# Antibody substitutions at a Sushi domain of mouse SVEP1

The target is a Sushi domain of mouse Sushi, von Willebrand factor type A, EGF and pentraxin domain-containing protein 1 (SVEP1).

Target sequence: RHCATFQKPKGVIISPPSCGKQPARPGMTCQLSCRQGYILSGVREVRCATSGKWSAKVQTAVCKD

Starting Fv, with heavy (HC) and light (LC) chains each numbered sequentially: VH: QVQLVQSGAEVKKPGASVKVSCKASGYTFTDSEVSWVRQAPGQGLEWMGWIFFNLGDASYNQKLQGRVTMTTDTSTSTAYMELRSLRSDDTAVYYCARLPLVSRYYEIYWGQGTLVTVSS VL: DIVMTQSPDSLAVSLGERATINCKSSQSYYDYYYYTVIITWYQQKPGQPPKLLIYWTSNRASGVPDRFSGSGSGTDFTLTISSLQAEDVAVYYCQSKYGYYETFGQGTKLEIK

Predicted structure:
Amino acid sequence: RHCATFQKPKGVIISPPSCGKQPARPGMTCQLSCRQGYILSGVREVRCATSGKWSAKVQTAVCKD
Amino acid sequence: QVQLVQSGAEVKKPGASVKVSCKASGYTFTDSEVSWVRQAPGQGLEWMGWIFFNLGDASYNQKLQGRVTMTTDTSTSTAYMELRSLRSDDTAVYYCARLPLVSRYYEIYWGQGTLVTVSS
Amino acid sequence: DIVMTQSPDSLAVSLGERATINCKSSQSYYDYYYYTVIITWYQQKPGQPPKLLIYWTSNRASGVPDRFSGSGSGTDFTLTISSLQAEDVAVYYCQSKYGYYETFGQGTKLEIK
């Protein structure tokens, strides 16, 4: 029932910082963003579903200049 | 241009069920989170639940648990909300809202609302 | 369950003046690995669906004028309109995300004085 850990995509800011570092309970929400000057492409937010699956693949997020 | 078009207004009697549809057009979502929100006349917004469009996982407001079912049809880009055992206090405008999971900008698209009137 | 309480219920502000709407949660959003709550602010005009103003507590949504800003942390959150315009007359709602619940505040009606 917990969502798996994942590695933060390179150059992407994740909030809260603990997101992906430990198994998540259903309902956990992770926000993805870029530092100033970069535009986020891909997934912006993932949530741990009741099935124990993340709502989308975090690795699709990319920060582009 | 993205449009969410909901099914038309309905008049129901207590004890009946209603199923409201919400179809996206003008944009191909790779995936989205769909929320359903209702608003009784003269009242505030009440969250009913959400469903991940492709994954199919749903979570419901506990006050409505057991009476509400949310589903999706990926082939038609349509989300559905069914509310059973209707009561007069279920009279409200029902909105769908879609948050694309993959998007350049954080945007929420809203349907126009569906009035459901429950009266004897 | 978390309860979101807005204040005031109704607010009258002169054109060009600052409007401040508060939203308070019944709990600080500290849970096991979670440090903050995510607050979303919506504007709703009669006969229309809600419109997204602020996401993730302080980020303006696309197309929202600079006069709108969101702030806050812990249990106390604020929506500020720095210089009220006539088109800002509406009801404003805060919404929290906590677990898989998305609870709305009761709303604040904003009027021109």

All structures and binding changes described here are computed predictions, not measurements.

## CDR-H3 and the contacts around target E45 and R47

The first variant combines HC E33→D and R104→Y with LC Y34→M and K97→S, and it scores far below the starting design. Originally, HC E33 forms a salt bridge with target R47 and LC K97 forms one with target E45. Aspartate shortens the first side chain and serine removes the charge of the second, so both pairings may suffer. The variant has no reliable pose in which to check this.

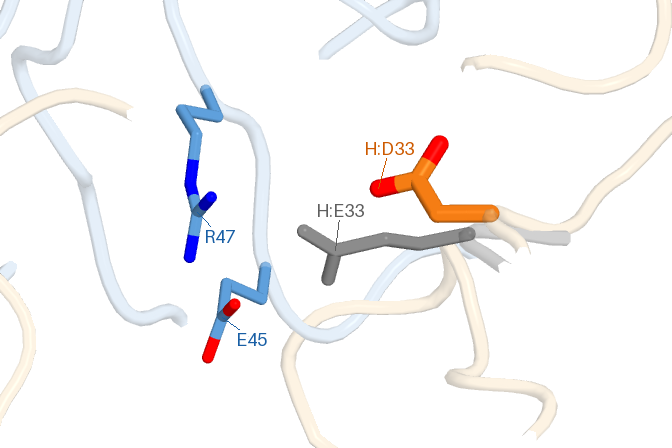
HC E33→D beside target E45 and R47, overlaid on the earlier pose, with the old side chain gray, the new one orange and target residues blue. Dashes in these pictures mark polar contacts in a single prediction; the text counts only contacts that most of the models share.

HC F52→L, L101→M, Y105→I and Y106→R together are predicted to be strongly deleterious. In the starting design, F52 rests against target R47, A49 and S55, L101 against S55 and A56, and Y106 hydrogen-bonds to E45. Arginine at HC 106 could be repelled by nearby target R44, but the complex is too uncertain to single out a substitution.

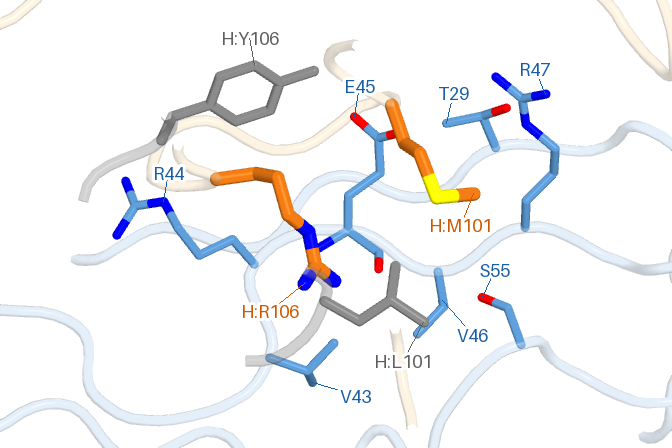
HC L101→M and Y106→R overlaid on the earlier pose, near target T29, V43–R47 and S55.

HC S103→A alone is predicted to be neutral and is not retained. Both side chains only graze target G42 and R44, so the hydroxyl appears to matter little in this setting. HC L101 gains a backbone hydrogen bond with target R44, while LC I38 loses contact with T29.

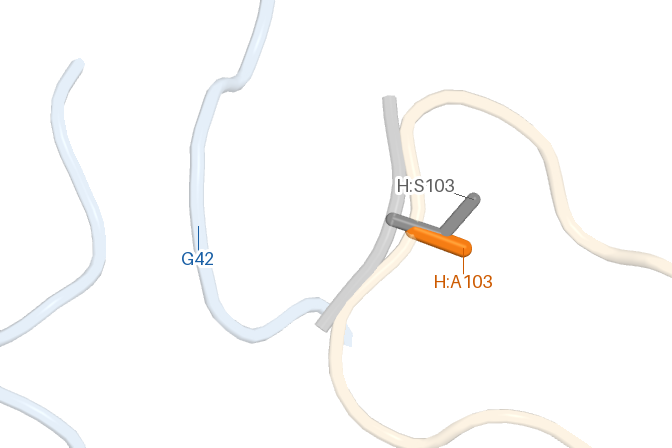
HC S103→A beside target G42.

LC Y34→F, Y100→W and E102→W are computed to be highly unfavorable as a set. Y100 originally lies against target P26 and G27, and E102 forms a salt bridge with R47. The tryptophans add bulk and remove that acidic partner, either of which may explain why no dependable pose emerges.

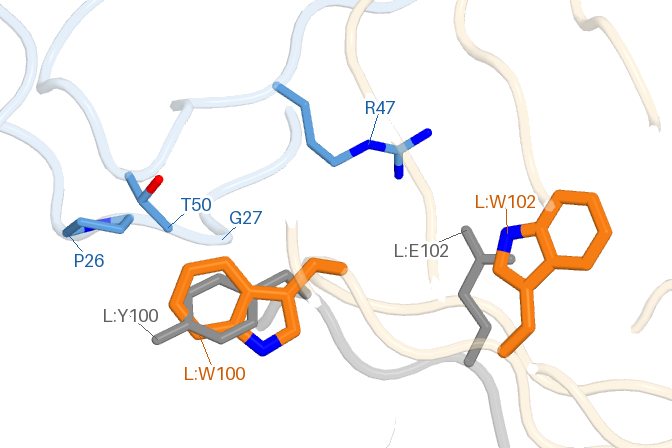
LC Y100→W and E102→W with target P26, G27, R47 and T50.

A variant with HC Y105→W, HC Y106→N and LC Y55→F scores far below the starting design. HC Y105 and the framework residue LC Y55 only brush target R44, whereas HC Y106 hydrogen-bonds to E45. Asparagine may be too short to keep that bond, although the new pose is too uncertain to tell.

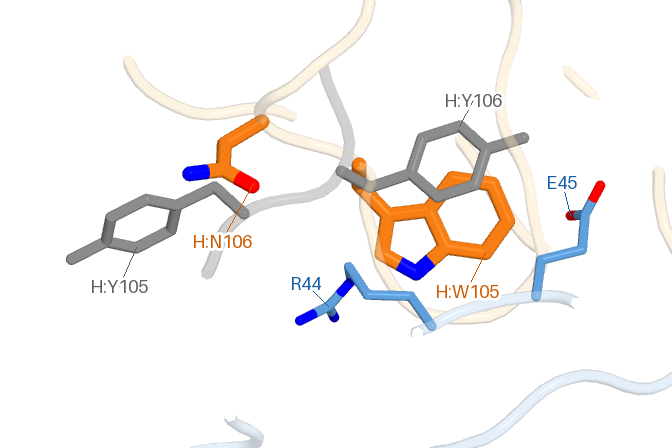
HC Y106→N and Y105→W overlaid on the earlier pose, beside target R44 and E45.

## CDR-L3 and target P26 and G27

Combining HC S103→A with LC Y34→H and Y100→L is predicted to be beneficial, and all three are carried into the best design so far. LC L100 keeps the tyrosine's contacts with target P26 and G27 and adds T50, suggesting that an aliphatic side chain suits this patch. The backbones of HC A103 and L101 now hydrogen-bond to target R44, while LC H34 has no persistent contact. Since S103→A is neutral alone, the gain probably involves the LC substitutions or the combination.

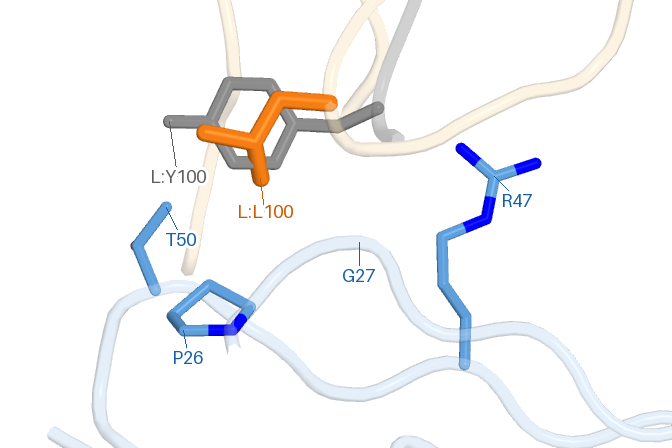
LC Y100→L with target P26, G27, R47 and T50.

LC G99→P scores below the best design so far and is dropped. Glycine lies loosely near target G27 and R47, and proline packs against G27. The added contact may not repay the cost of stiffening CDR-L3 and removing a backbone NH.

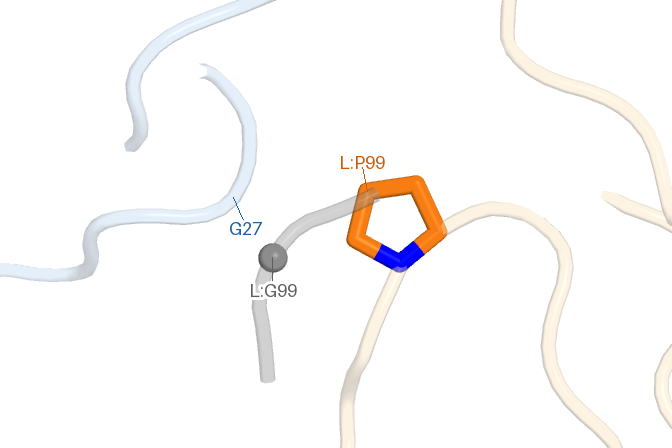
LC G99→P beside target G27, with the old binder overlaid on the new pose.

## The HC face near target A49 to A56

Together, HC D31→Y, D57→M and L101→F are computed to be strongly unfavorable. D57 hydrogen-bonds to the backbone of target T50 and S51 and to the S51 side chain, a role that methionine is poorly suited to fill. Phenylalanine might also crowd the site where L101 meets target S55. Without a reliable pose, both explanations remain tentative.

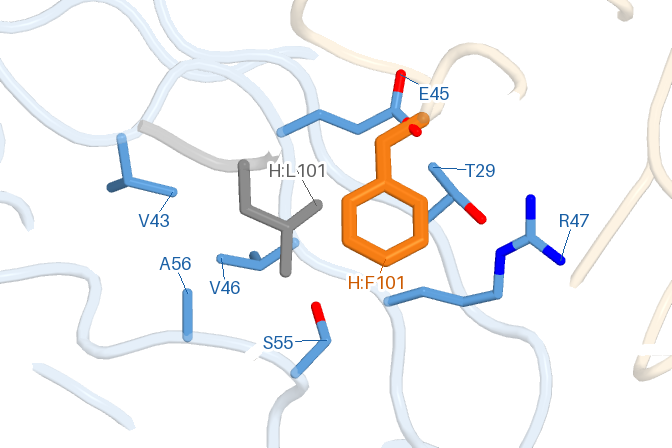
HC L101→F overlaid on the earlier pose, among target T29, V43, E45–R47, S55 and A56.

The variant carrying HC D31→Y, D57→E and Y106→I is predicted to be deleterious. E57 preserves the aspartate's hydrogen bonds, and Y31 gains packing against target V43 and A56. However, I106 loses the tyrosine's contact with target R44 and its bond to E45. The pose shifts, and HC L101 and V102 lose contacts with target R44, S55 and G42. Weaker CDR-H3 anchoring plausibly outweighs the new packing.

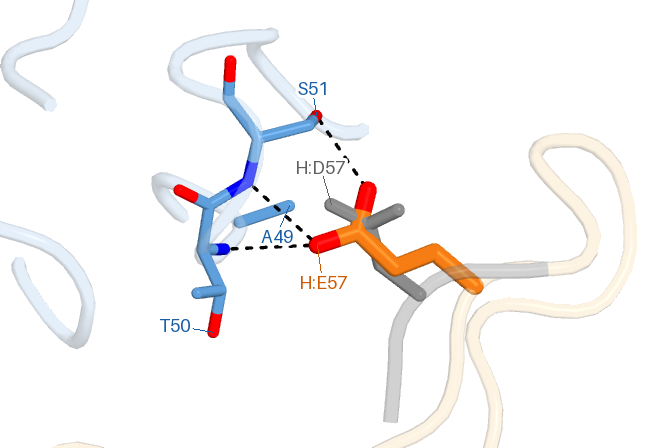
HC D57→E beside target A49, T50 and S51.

HC F52→L and Y105→T with LC L100→N also score below the best design so far. HC L52 still meets target A49 and S55 but no longer reaches R47, and position 105 remains peripheral. LC N100 largely gives up the leucine's packing on target P26, G27 and T50. A small polar residue may fit that patch poorly, though its effect is not isolated.

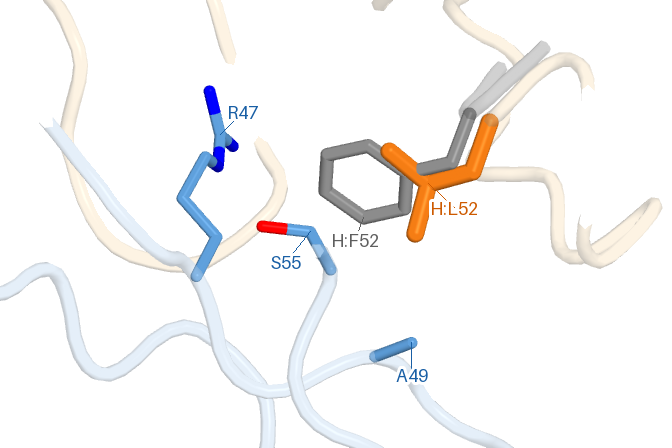
HC F52→L with target R47, A49 and S55.

## CDR-L1 and the surrounding loops

LC Y35→N is computed to be favorable and becomes part of the best design so far. The tyrosine packs against target M28 and T29 and hydrogen-bonds to T29, whereas asparagine only grazes M28. These local losses do not explain the gain. It may come from adjustments elsewhere, as LC Y33 settles against target Q22 and the LC G99 backbone bonds to R47.

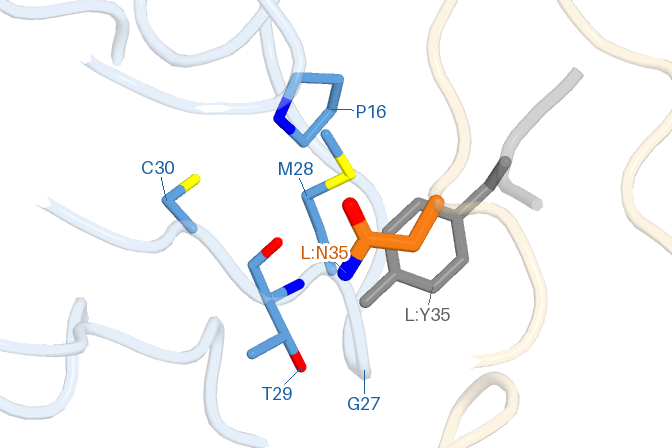
LC Y35→N near target P16 and G27–C30.

HC F52→L and L101→M with LC N35→Y and G99→Q score above that design, and all four are kept. HC M101 retains the backbone bond to target R44, but its flexible side chain packs on E45 instead of S55. LC Q99 keeps the backbone bond to R47, HC L52 again loses contact with R47, and the restored LC Y35 makes no lasting contact. Elsewhere, HC E33 no longer lies close to the like-charged target E45, which may help. Both HC substitutions also occur in lower-scoring variants, and none of the four can be credited alone.

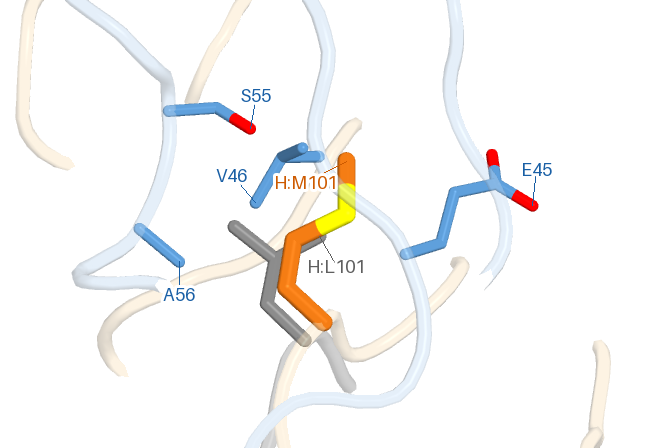
HC L101→M with target E45, V46, S55 and A56.

HC L55→Y and R104→F, combined with LC Y33→G and Y55→F, are predicted to be strongly deleterious. HC Y55 adds target S55 to the existing K53 contact, and HC F104 keeps its backbone bond to R44 while reaching I39. On the other chain, G33 abandons the tyrosine's packing on target S18 and Q22, and F55 loses marginal contacts with Q31 and R44. Removing the LC Y33 ring is a plausible cost that the new aromatic contacts fail to offset.

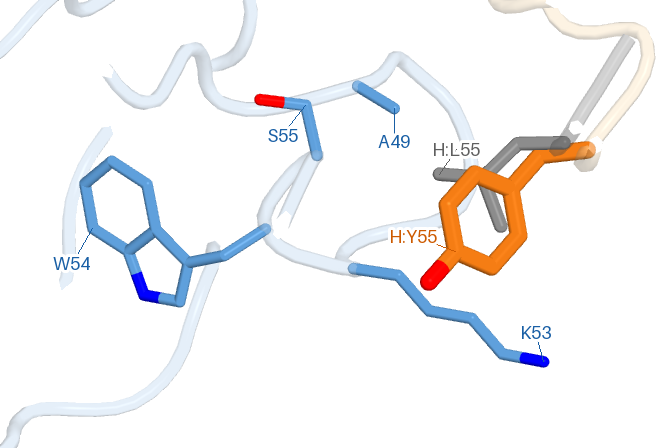
HC L55→Y near target A49 and K53–S55.

LC Y33→W, K97→R and Y101→H are jointly computed to be unfavorable. W33 keeps contact with target Q22 but not S18, and LC W56 loses its contact with S15. R97, like lysine, pairs with target E45 while lying near the positively charged R47, and position 101 stays marginal. The modest loss of packing may contribute, but the contacts offer no clear cause.

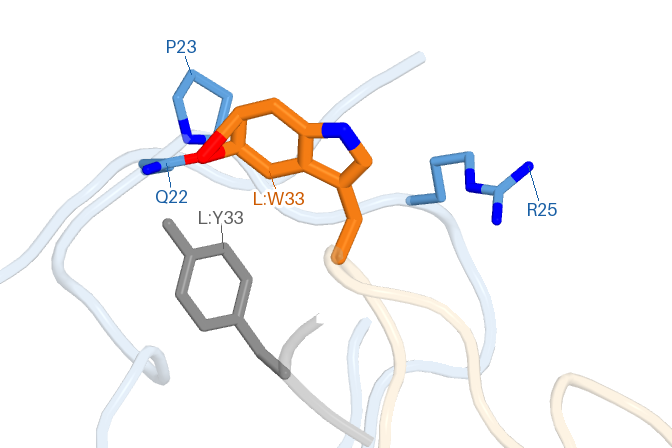
LC Y33→W near target Q22, P23 and R25, with the old binder overlaid on the new pose.

## The HC loops along target L40 to R47

HC R104→G scores above the best design so far and is adopted. Arginine binds target R44 through its backbone, and glycine makes no stable contact. Instead, the backbones of HC P100 and V102 bond to R44 and M101 packs on V46, although some contacts with target G42, T50 and K53 are lost. Glycine probably lets CDR-H3 settle differently against the target. Removing a positive charge near R44 may help too, but the earlier variants with tyrosine or phenylalanine here also remove it and score far lower, albeit with other substitutions present.

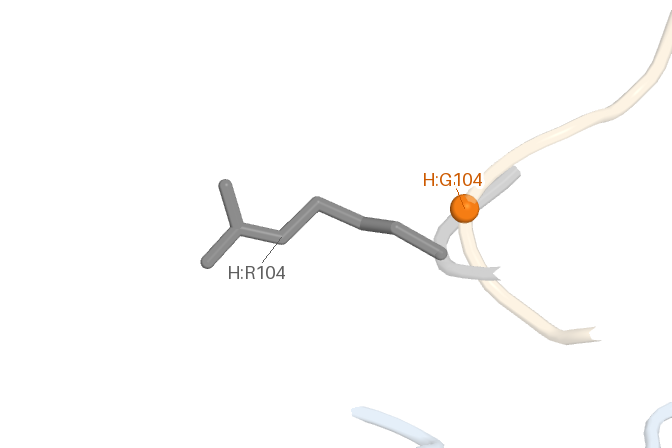
HC R104→G, with no target residue close enough to be drawn.

The reversion HC A103→S is predicted to be strongly deleterious. Alanine now packs against target L40 and S41 and shares a backbone hydrogen bond with G42. Serine keeps that bond and adds others to the L40 and G42 backbone, yet HC M101 loses its hold on target E45 and V46. The hydroxyl may pull the loop out of position. Since the same exchange is neutral in the starting design, the preference for alanine appears to depend on the surrounding loop.

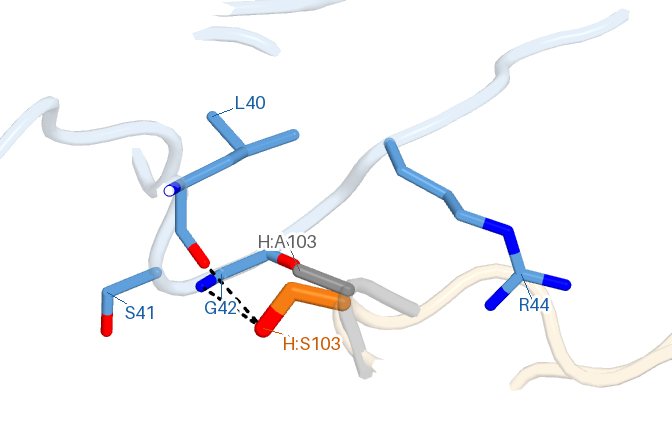
HC A103→S with target L40, S41, G42 and R44.

HC W50→L is computed to be highly unfavorable. Tryptophan packs against target R47, while leucine has no consistent target contact. HC M101 picks up contact with R47 but loses V46, and HC L52 and LC W56 lose packing on target S55 and C30. The broad indole ring seems to support the arginine in a way that a smaller aliphatic group cannot.

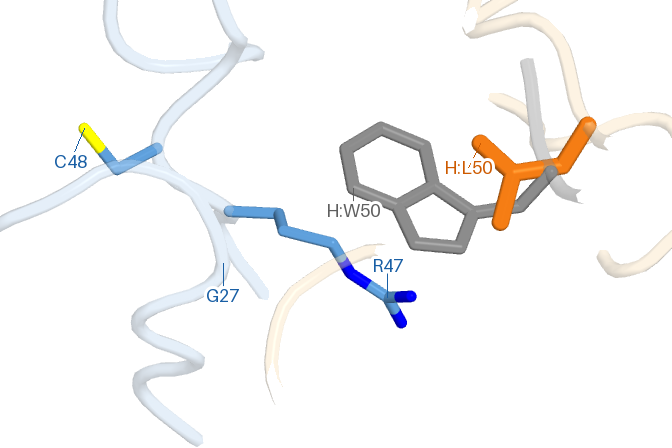
HC W50→L near target G27, R47 and C48.

## What the target wants from a binder

The best design overall carries HC F52→L, L101→M, S103→A and R104→G, with LC Y34→H, G99→Q and Y100→L. It scores far above the starting design, and its interface is modelled with confidence.

Final sequence: VH: QVQLVQSGAEVKKPGASVKVSCKASGYTFTDSEVSWVRQAPGQGLEWMGWILFNLGDASYNQKLQGRVTMTTDTSTSTAYMELRSLRSDDTAVYYCARLPMVAGYYEIYWGQGTLVTVSS VL: DIVMTQSPDSLAVSLGERATINCKSSQSYYDYYHYTVIITWYQQKPGQPPKLLIYWTSNRASGVPDRFSGSGSGTDFTLTISSLQAEDVAVYYCQSKYQLYETFGQGTKLEIK

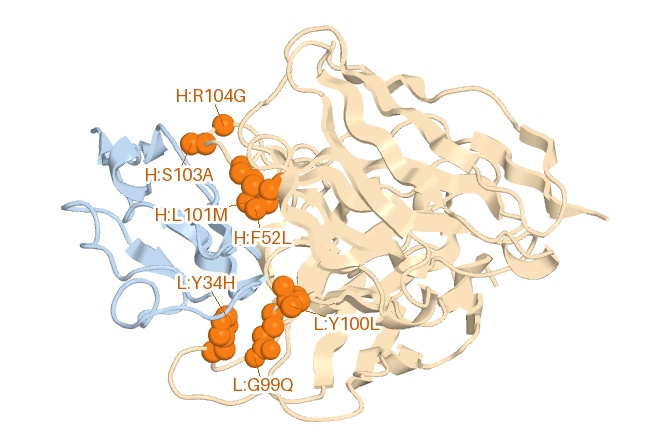
The final complex, with the target pale blue, the binder pale orange and side chains that differ from the start as orange spheres.

The predictions favor a binder organized around target R44, E45 and R47. R47 takes an aromatic face from HC W50 and acidic partners from HC E33 and LC E102. E45 pairs with LC K97 and hydrogen-bonds to LC W56, which also covers target T29–Q31. R44 is held mainly by the CDR-H3 backbone, with HC Y106 packed alongside. In that loop, the favored arrangement has glycine at 104, alanine at 103 against target L40 and S41, and methionine at 101 against E45 and V46.

Around this center, the predictions lean toward a carboxylate at HC 57 for target T50 and S51, leucine at LC 100 for P26, and tyrosine at LC 33 near S18 and Q22. These preferences are less certain because they come from combined substitutions.

The clearest changes to avoid are leucine at HC 50, proline at LC 99, and serine at HC 103 in the final loop. Variants that remove the charged partners of target E45 or R47, or replace HC Y106, also score lower, though always with other changes present. Added bulk or hydrogen bonds do not by themselves improve predicted binding, and their value appears to depend on how the neighboring loop sits.